Client: Which surface of the target does this nanobody cover?

Consultant: A mostly helical patch on a Bacillota protein containing a ribosomal protein eL8/eL30/eS12/Gadd45 domain. One helix presents several lysines, while another offers small hydrophobic residues flanked by charged ones. All structures and binding outcomes here are computed, not measured.

Client: Here are the sequences, each numbered sequentially rather than by an antibody scheme.

Target: MSLESLRTARKTVGAKQTLKAMKRNEVSAIYLAKDSDEAVVRPLADCAAQADIVVDSTYTMEELGEACRIKVKAAAVGLLK

Starting binder: QVQLQESGGGLVQPGGSLRLSCAASGFTFSDSFMYWVRQAPEKGLEWVSTIYGKEALAYYKDSVKGRFTVSRDNAKNTLYLQMNSLKPEDAAQYYCATGEEDGPPFAYRGQGTQVTVSS

Structure prediction before any mutation:
Amino acid sequence: MSLESLRTARKTVGAKQTLKAMKRNEVSAIYLAKDSDEAVVRPLADCAAQADIVVDSTYTMEELGEACRIKVKAAAVGLLK
Amino acid sequence: QVQLQESGGGLVQPGGSLRLSCAASGFTFSDSFMYWVRQAPEKGLEWVSTIYGKEALAYYKDSVKGRFTVSRDNAKNTLYLQMNSLKPEDAAQYYCATGEEDGPPFAYRGQGTQVTVSS
């Protein structure tokens, strides 16, 4: 998956918001920042594996934050169905 | 005001067990991410376990998986870490931790409780 997908998509930004949406079955795919703390992203990775949600782990927190047009880094982004 | 207080540490032999407790107040405990982290002398803070939500979904660092069990009692606002099959490398100051939704995960910690494993 590309960062270009984030420009126009309905999305969640941040690990907590993304995990909450995943638990509600509202997420089709996630980005997990490759430089994020394991404590933060591990719940999302495990949830994605159980739900067969596509995971992209190729981008940094800074790249995800910039792609989502926020002034902060983002540990995770979820694409909403 | 977020307050966290760890207890239950002590001295054990390799292969022994300990159960740590963390009393929590000042935030909505039952719907929070809570963590156990540890710090050995001259080392940085190391993540051990995460527990999330009312379902008590638990996640572990690979080196402790199968030996440690995190749990929570929402009625008592208390977080637990059951540590079995302890190894010398598990010796550390153990902290429970939490953070605000948009902040660092370990922003709030207690004073910690010491776990010592001696042969």

What does the first step, Phe33→Val in the binder's CDR1, do?

Consultant: Predicted affinity is about the same, so the start remains the running best. Valine loses the ring's contacts with target Lys16 and Leu19, and binder Glu101 also leaves that lysine. Binder Tyr52 gains target Pro43, which may compensate.

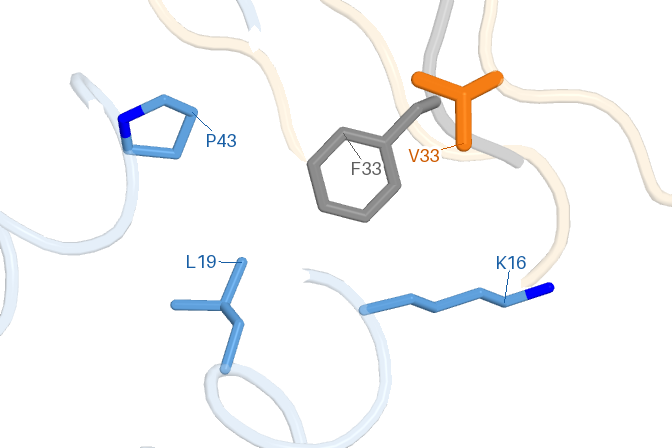
Phe33→Val near target Lys16, Leu19 and Pro43, with the old side chain gray, the new one orange and target residues blue. Here and below, any dashes link polar atoms that lie close in one sampled model; some don't hold up in repeat predictions, and the text doesn't count them.

Client: And Phe33→Thr with Glu101→Asp in CDR3?

Consultant: Again there is no appreciable predicted change, and neither swap is kept. Both shorter side chains only graze target Lys16. Possibly offsetting this, binder Tyr52 meets target Pro43, and binder Lys65 forms a salt bridge with target Asp46.

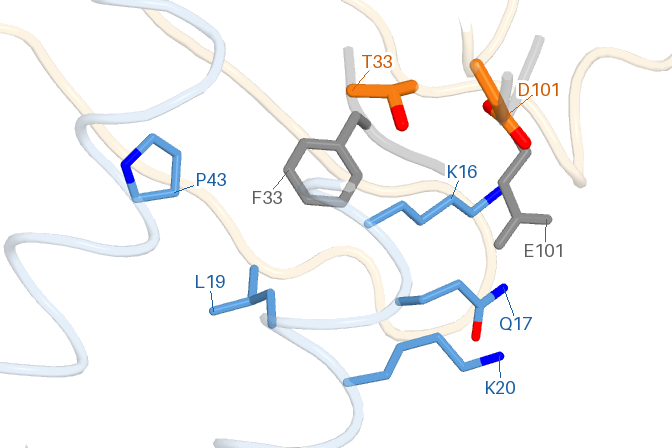
Phe33→Thr and Glu101→Asp near target Lys16, Leu19 and Pro43.

Client: What about Tyr52→Phe in CDR2?

Consultant: Predicted affinity is higher, making this the running best. Tyrosine rests against target Leu19 alone, whereas phenylalanine also reaches Lys16 and Lys20. Losing the hydroxyl probably lets the ring settle along the hydrocarbon stems of those lysines.

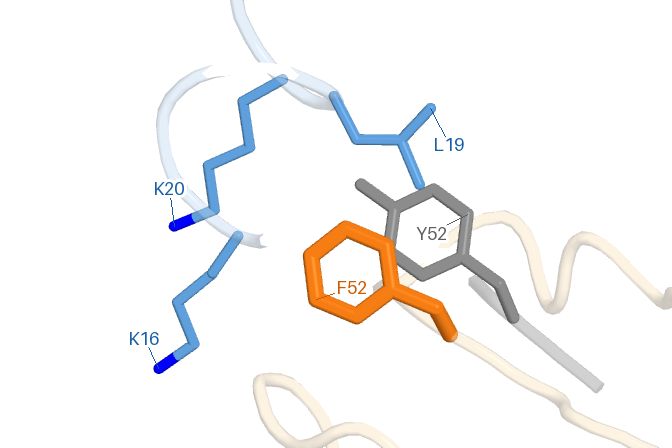
Tyr52→Phe beside target Lys16, Leu19 and Lys20.

Client: How does Phe33→Ile with Lys54→Glu fare?

Consultant: The pair is predicted to destabilize the complex. In the running best, Phe33 covers target Ala15, Lys16, Leu19 and Pro43; isoleucine keeps only Lys16. Binder position 54, previously without a stable partner, gains a salt bridge to target Lys20, but binder Asp31 loses its own. Binder Phe52 also trades both lysines for target Pro43.

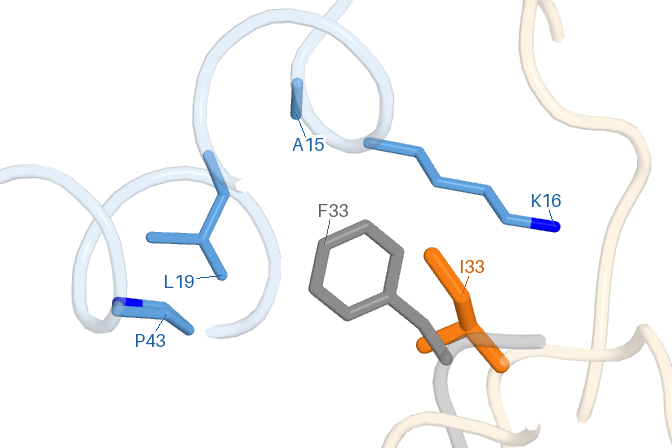
Phe33→Ile among target Ala15, Lys16, Leu19 and Pro43.

Client: And Phe106→Thr in CDR3?

Consultant: Predicted affinity is much lower. The ring lies against target Asp37 and Ala39, and with threonine the binder cannot be placed reliably. A small polar side chain presumably leaves that surface uncovered.

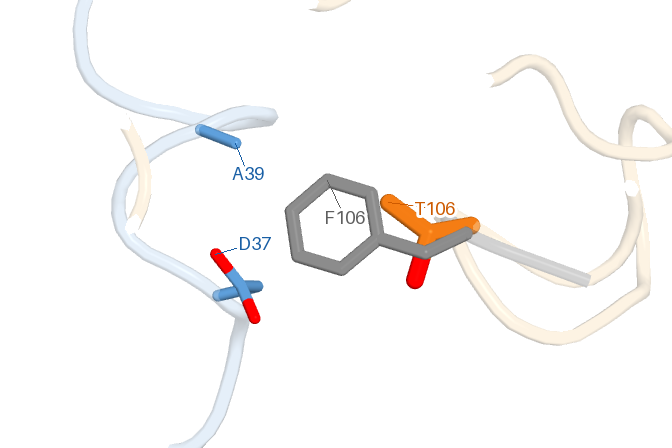
Phe106→Thr overlaid on the earlier pose, near target Asp37 and Ala39.

Client: What does Phe33→Ile do alone?

Consultant: It is predicted to destabilize the complex severely. The ring's packing across both target helices gives way to an uncertain binding mode. Since the start tolerates smaller residues here, the ring seems to matter more once binder Phe52 is present.

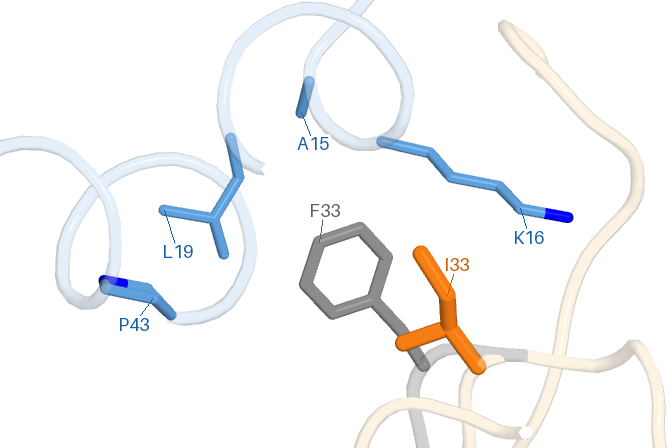
Phe33→Ile with target Ala15, Lys16, Leu19 and Pro43.

Client: What about Thr50→Tyr in CDR2?

Consultant: This step gives far lower predicted affinity. Threonine hydrogen-bonds to the backbone of target Ala39 and touches Pro43. Tyrosine yields no dependable arrangement, probably because it is too large for such a close approach.

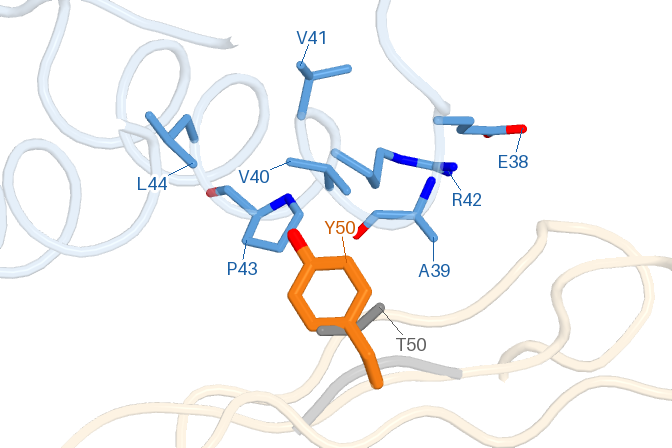
Thr50→Tyr overlaid on the earlier pose, along target Glu38 to Leu44.

Client: And Phe106→Asp?

Consultant: Predicted affinity is lower. Aspartate holds neither target Asp37 nor Ala39, and may be repelled by the former. Binder Asp102 gains contacts with target Gly14 and Ala74 and a hydrogen bond to the Ala15 backbone, apparently too little to replace the ring.

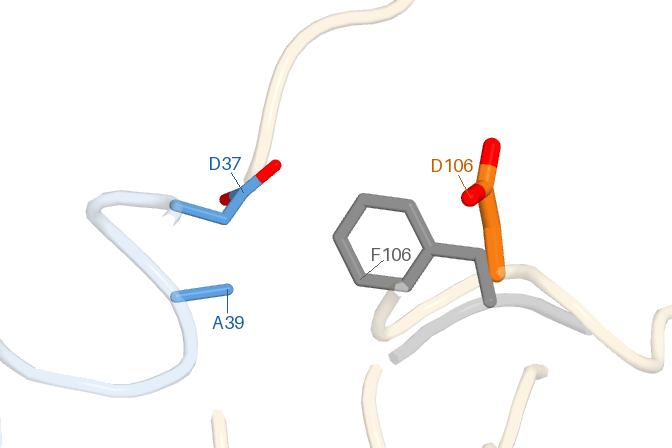
Phe106→Asp beside target Asp37 and Ala39.

Client: How about Tyr35→Val in CDR1?

Consultant: The swap is predicted to destabilize the complex greatly. Tyrosine reaches target Ala39, while the valine variant has no convincing fit. Because alanine protrudes so little, the binder likely has to supply the reach.

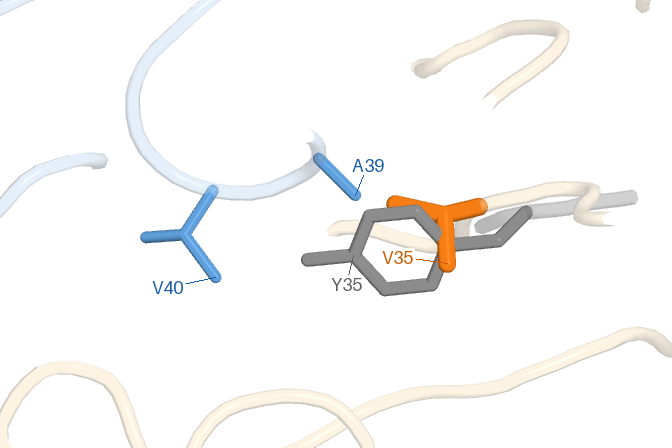
Tyr35→Val near target Ala39 and Val40.

Client: What happens with Phe33→Thr plus Glu55→Gly?

Consultant: Predicted affinity is far lower, and the binder's placement is uncertain. Its Glu55 has no lasting target contact, so losing the broad packing of Phe33 is the likelier cause, although glycine could also loosen CDR2.

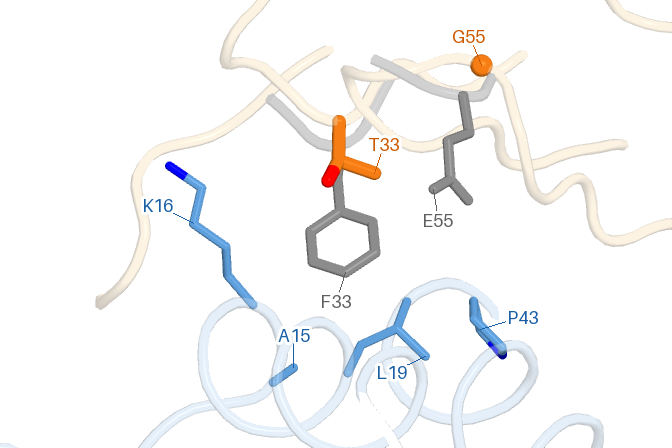
Phe33→Thr and Glu55→Gly overlaid on the earlier pose, with target Ala15, Lys16, Leu19 and Pro43.

Client: And Glu101→Leu?

Consultant: That is predicted to destabilize the complex sharply. Glutamate lies against target Lys16, and leucine leaves no trustworthy model of the interface. A negative charge near that lysine plausibly helps even without a salt bridge.

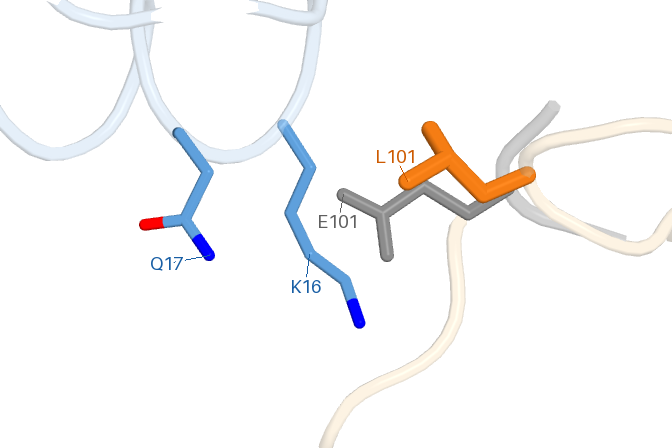
Glu101→Leu overlaid on the earlier pose, near target Lys16 and Gln17.

Client: What about its neighbor, Asp102→Phe?

Consultant: It is predicted to stabilize the complex and joins Phe52 in the running best. Aspartate touches only target Val72; phenylalanine adds Val13 and Gly14. This largely nonpolar patch probably suits a ring better than a charge.

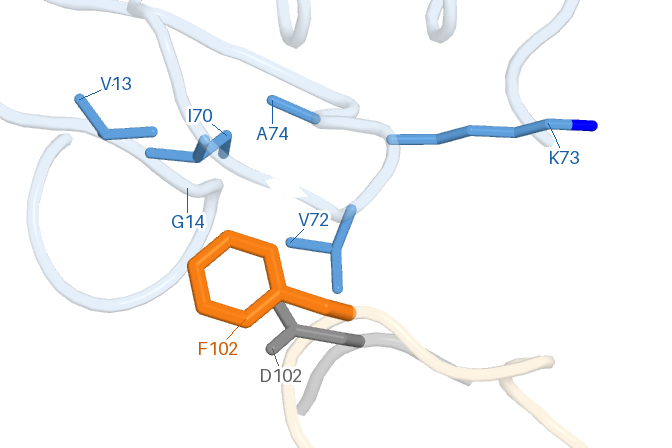
Asp102→Phe among target Val13, Gly14, Val72 and nearby residues.

Client: How does Gly53→Asp in CDR2 fare?

Consultant: Predicted affinity is much lower. Aspartate makes a salt bridge to target Lys20 where glycine has no persistent contact, while binder Phe33 loses target Ala15. These contacts hardly explain so large a drop; perhaps the loop needs glycine's backbone freedom.

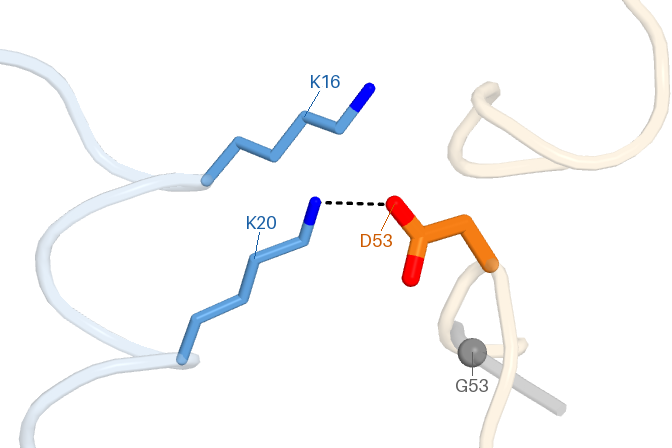
Gly53→Asp near target Lys16 and Lys20.

Client: And Tyr35→Met with Phe52→Tyr?

Consultant: Together they are predicted to destabilize the complex badly, leaving no reliable geometry. One removes the ring on target Ala39, and the other restores the less favored hydroxyl near target Leu19. Their shares cannot be separated.

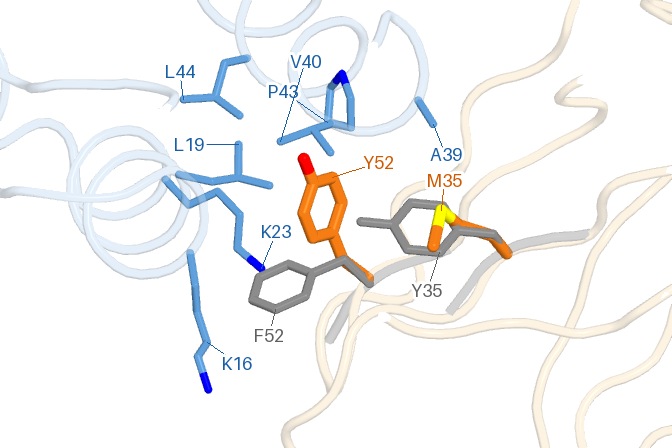
Tyr35→Met and Phe52→Tyr overlaid on the earlier pose, with target Lys16, Leu19 and Ala39.

Client: What about Leu57→Trp in CDR2 with Glu101→Asp?

Consultant: Predicted affinity is higher, and both enter the running best. Tryptophan leans on target Lys23, as leucine does. Where glutamate now only brushes target Lys16 and Gln17, aspartate sits against Lys16 and forms a salt bridge. That bridge, the broader ring or both could be responsible.

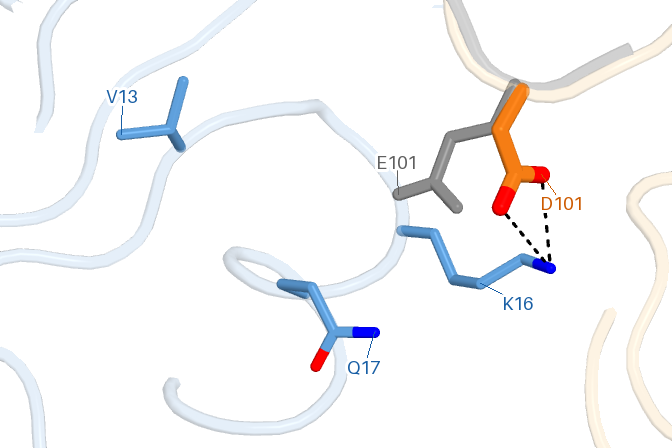
Glu101→Asp beside target Val13, Lys16 and Gln17.

Client: And Phe102→Met with Pro105→Ala?

Consultant: This CDR3 pair has far lower predicted affinity. Methionine keeps target Val72 and adds Ala74, but gives up Val13 and Gly14. Proline rests on target Asp37 and Val40, whereas alanine scarcely reaches Val40. Either loss could matter.

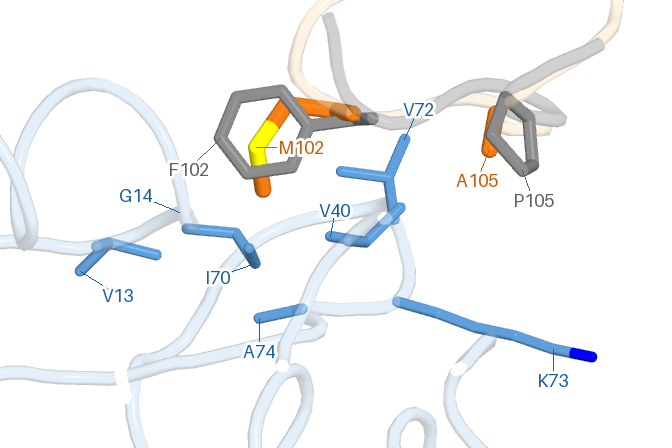
Phe102→Met and Pro105→Ala near target Val13, Gly14, Val40, Val72 and Ala74.

Client: What does Tyr35→Phe do?

Consultant: Predicted affinity is essentially unchanged, so tyrosine stays. Phenylalanine retains target Ala39 and adds Val40, suggesting that the ring matters here and the hydroxyl is dispensable.

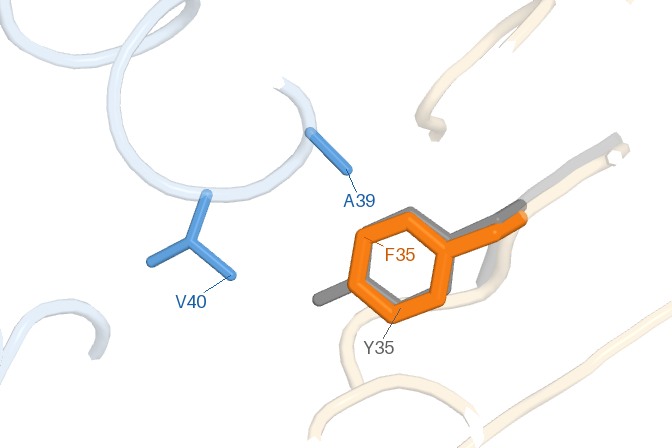
Tyr35→Phe beside target Ala39 and Val40.

Client: And Tyr35→Ile with Trp57→Pro?

Consultant: They are predicted to destabilize the complex strongly. The rings on target Ala39 and Lys23 both go, and no credible docking emerges. Isoleucine may lack reach, and proline may also distort CDR2.

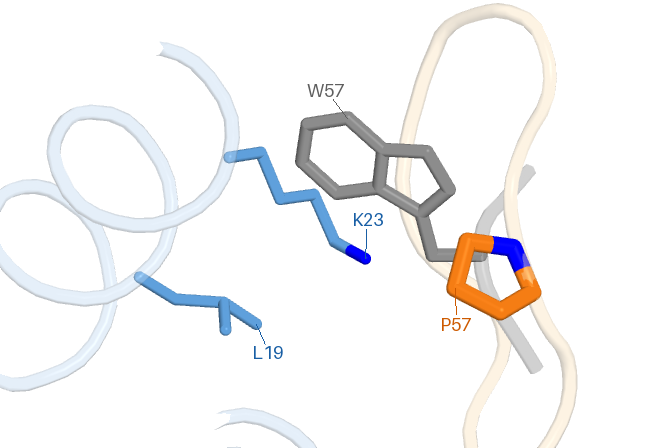
Trp57→Pro near target Leu19 and Lys23.

Client: Which design is best overall?

Consultant: The one carrying Tyr52→Phe, Leu57→Trp, Glu101→Asp and Asp102→Phe. Its predicted affinity is far higher than the start's, and its interface is modelled with confidence.

Its sequence: QVQLQESGGGLVQPGGSLRLSCAASGFTFSDSFMYWVRQAPEKGLEWVSTIFGKEAWAYYKDSVKGRFTVSRDNAKNTLYLQMNSLKPEDAAQYYCATGEDFGPPFAYRGQGTQVTVSS

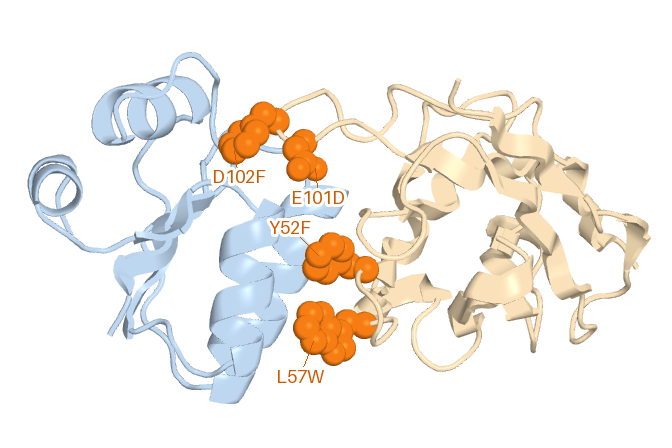
The whole complex, with the target pale blue, the binder pale orange and side chains that differ from the start as orange spheres.

Client: So what does this target want from a binder?

Consultant: The predictions favor aromatic packing supported by well-placed acids. On the lysine-rich helix, that means binder Phe33 and Phe52 over target Lys16 and Leu19, with binder Asp31 and Asp101 pairing with lysines. Binder Trp57 covers target Lys23, though its benefit is seen only alongside Asp101.

Around target Ala39, they favor rings at binder positions 35 and 106, a compact hydrogen-bonding threonine at 50 and, less certainly, proline at 105. Binder Phe102 suits the patch formed by target Val13, Gly14 and Val72. Binder Trp47, Tyr59, Tyr60 and Asp62 hold the region around target Arg42 and Pro43, but no step tests them.

The predictions argue against shrinking the interface rings once they are well seated, adding bulk at binder position 50, making 101 hydrophobic or replacing Gly53 with aspartate. A new salt bridge is not enough in itself: both variants that add one to target Lys20 lose packing elsewhere and have lower predicted affinity.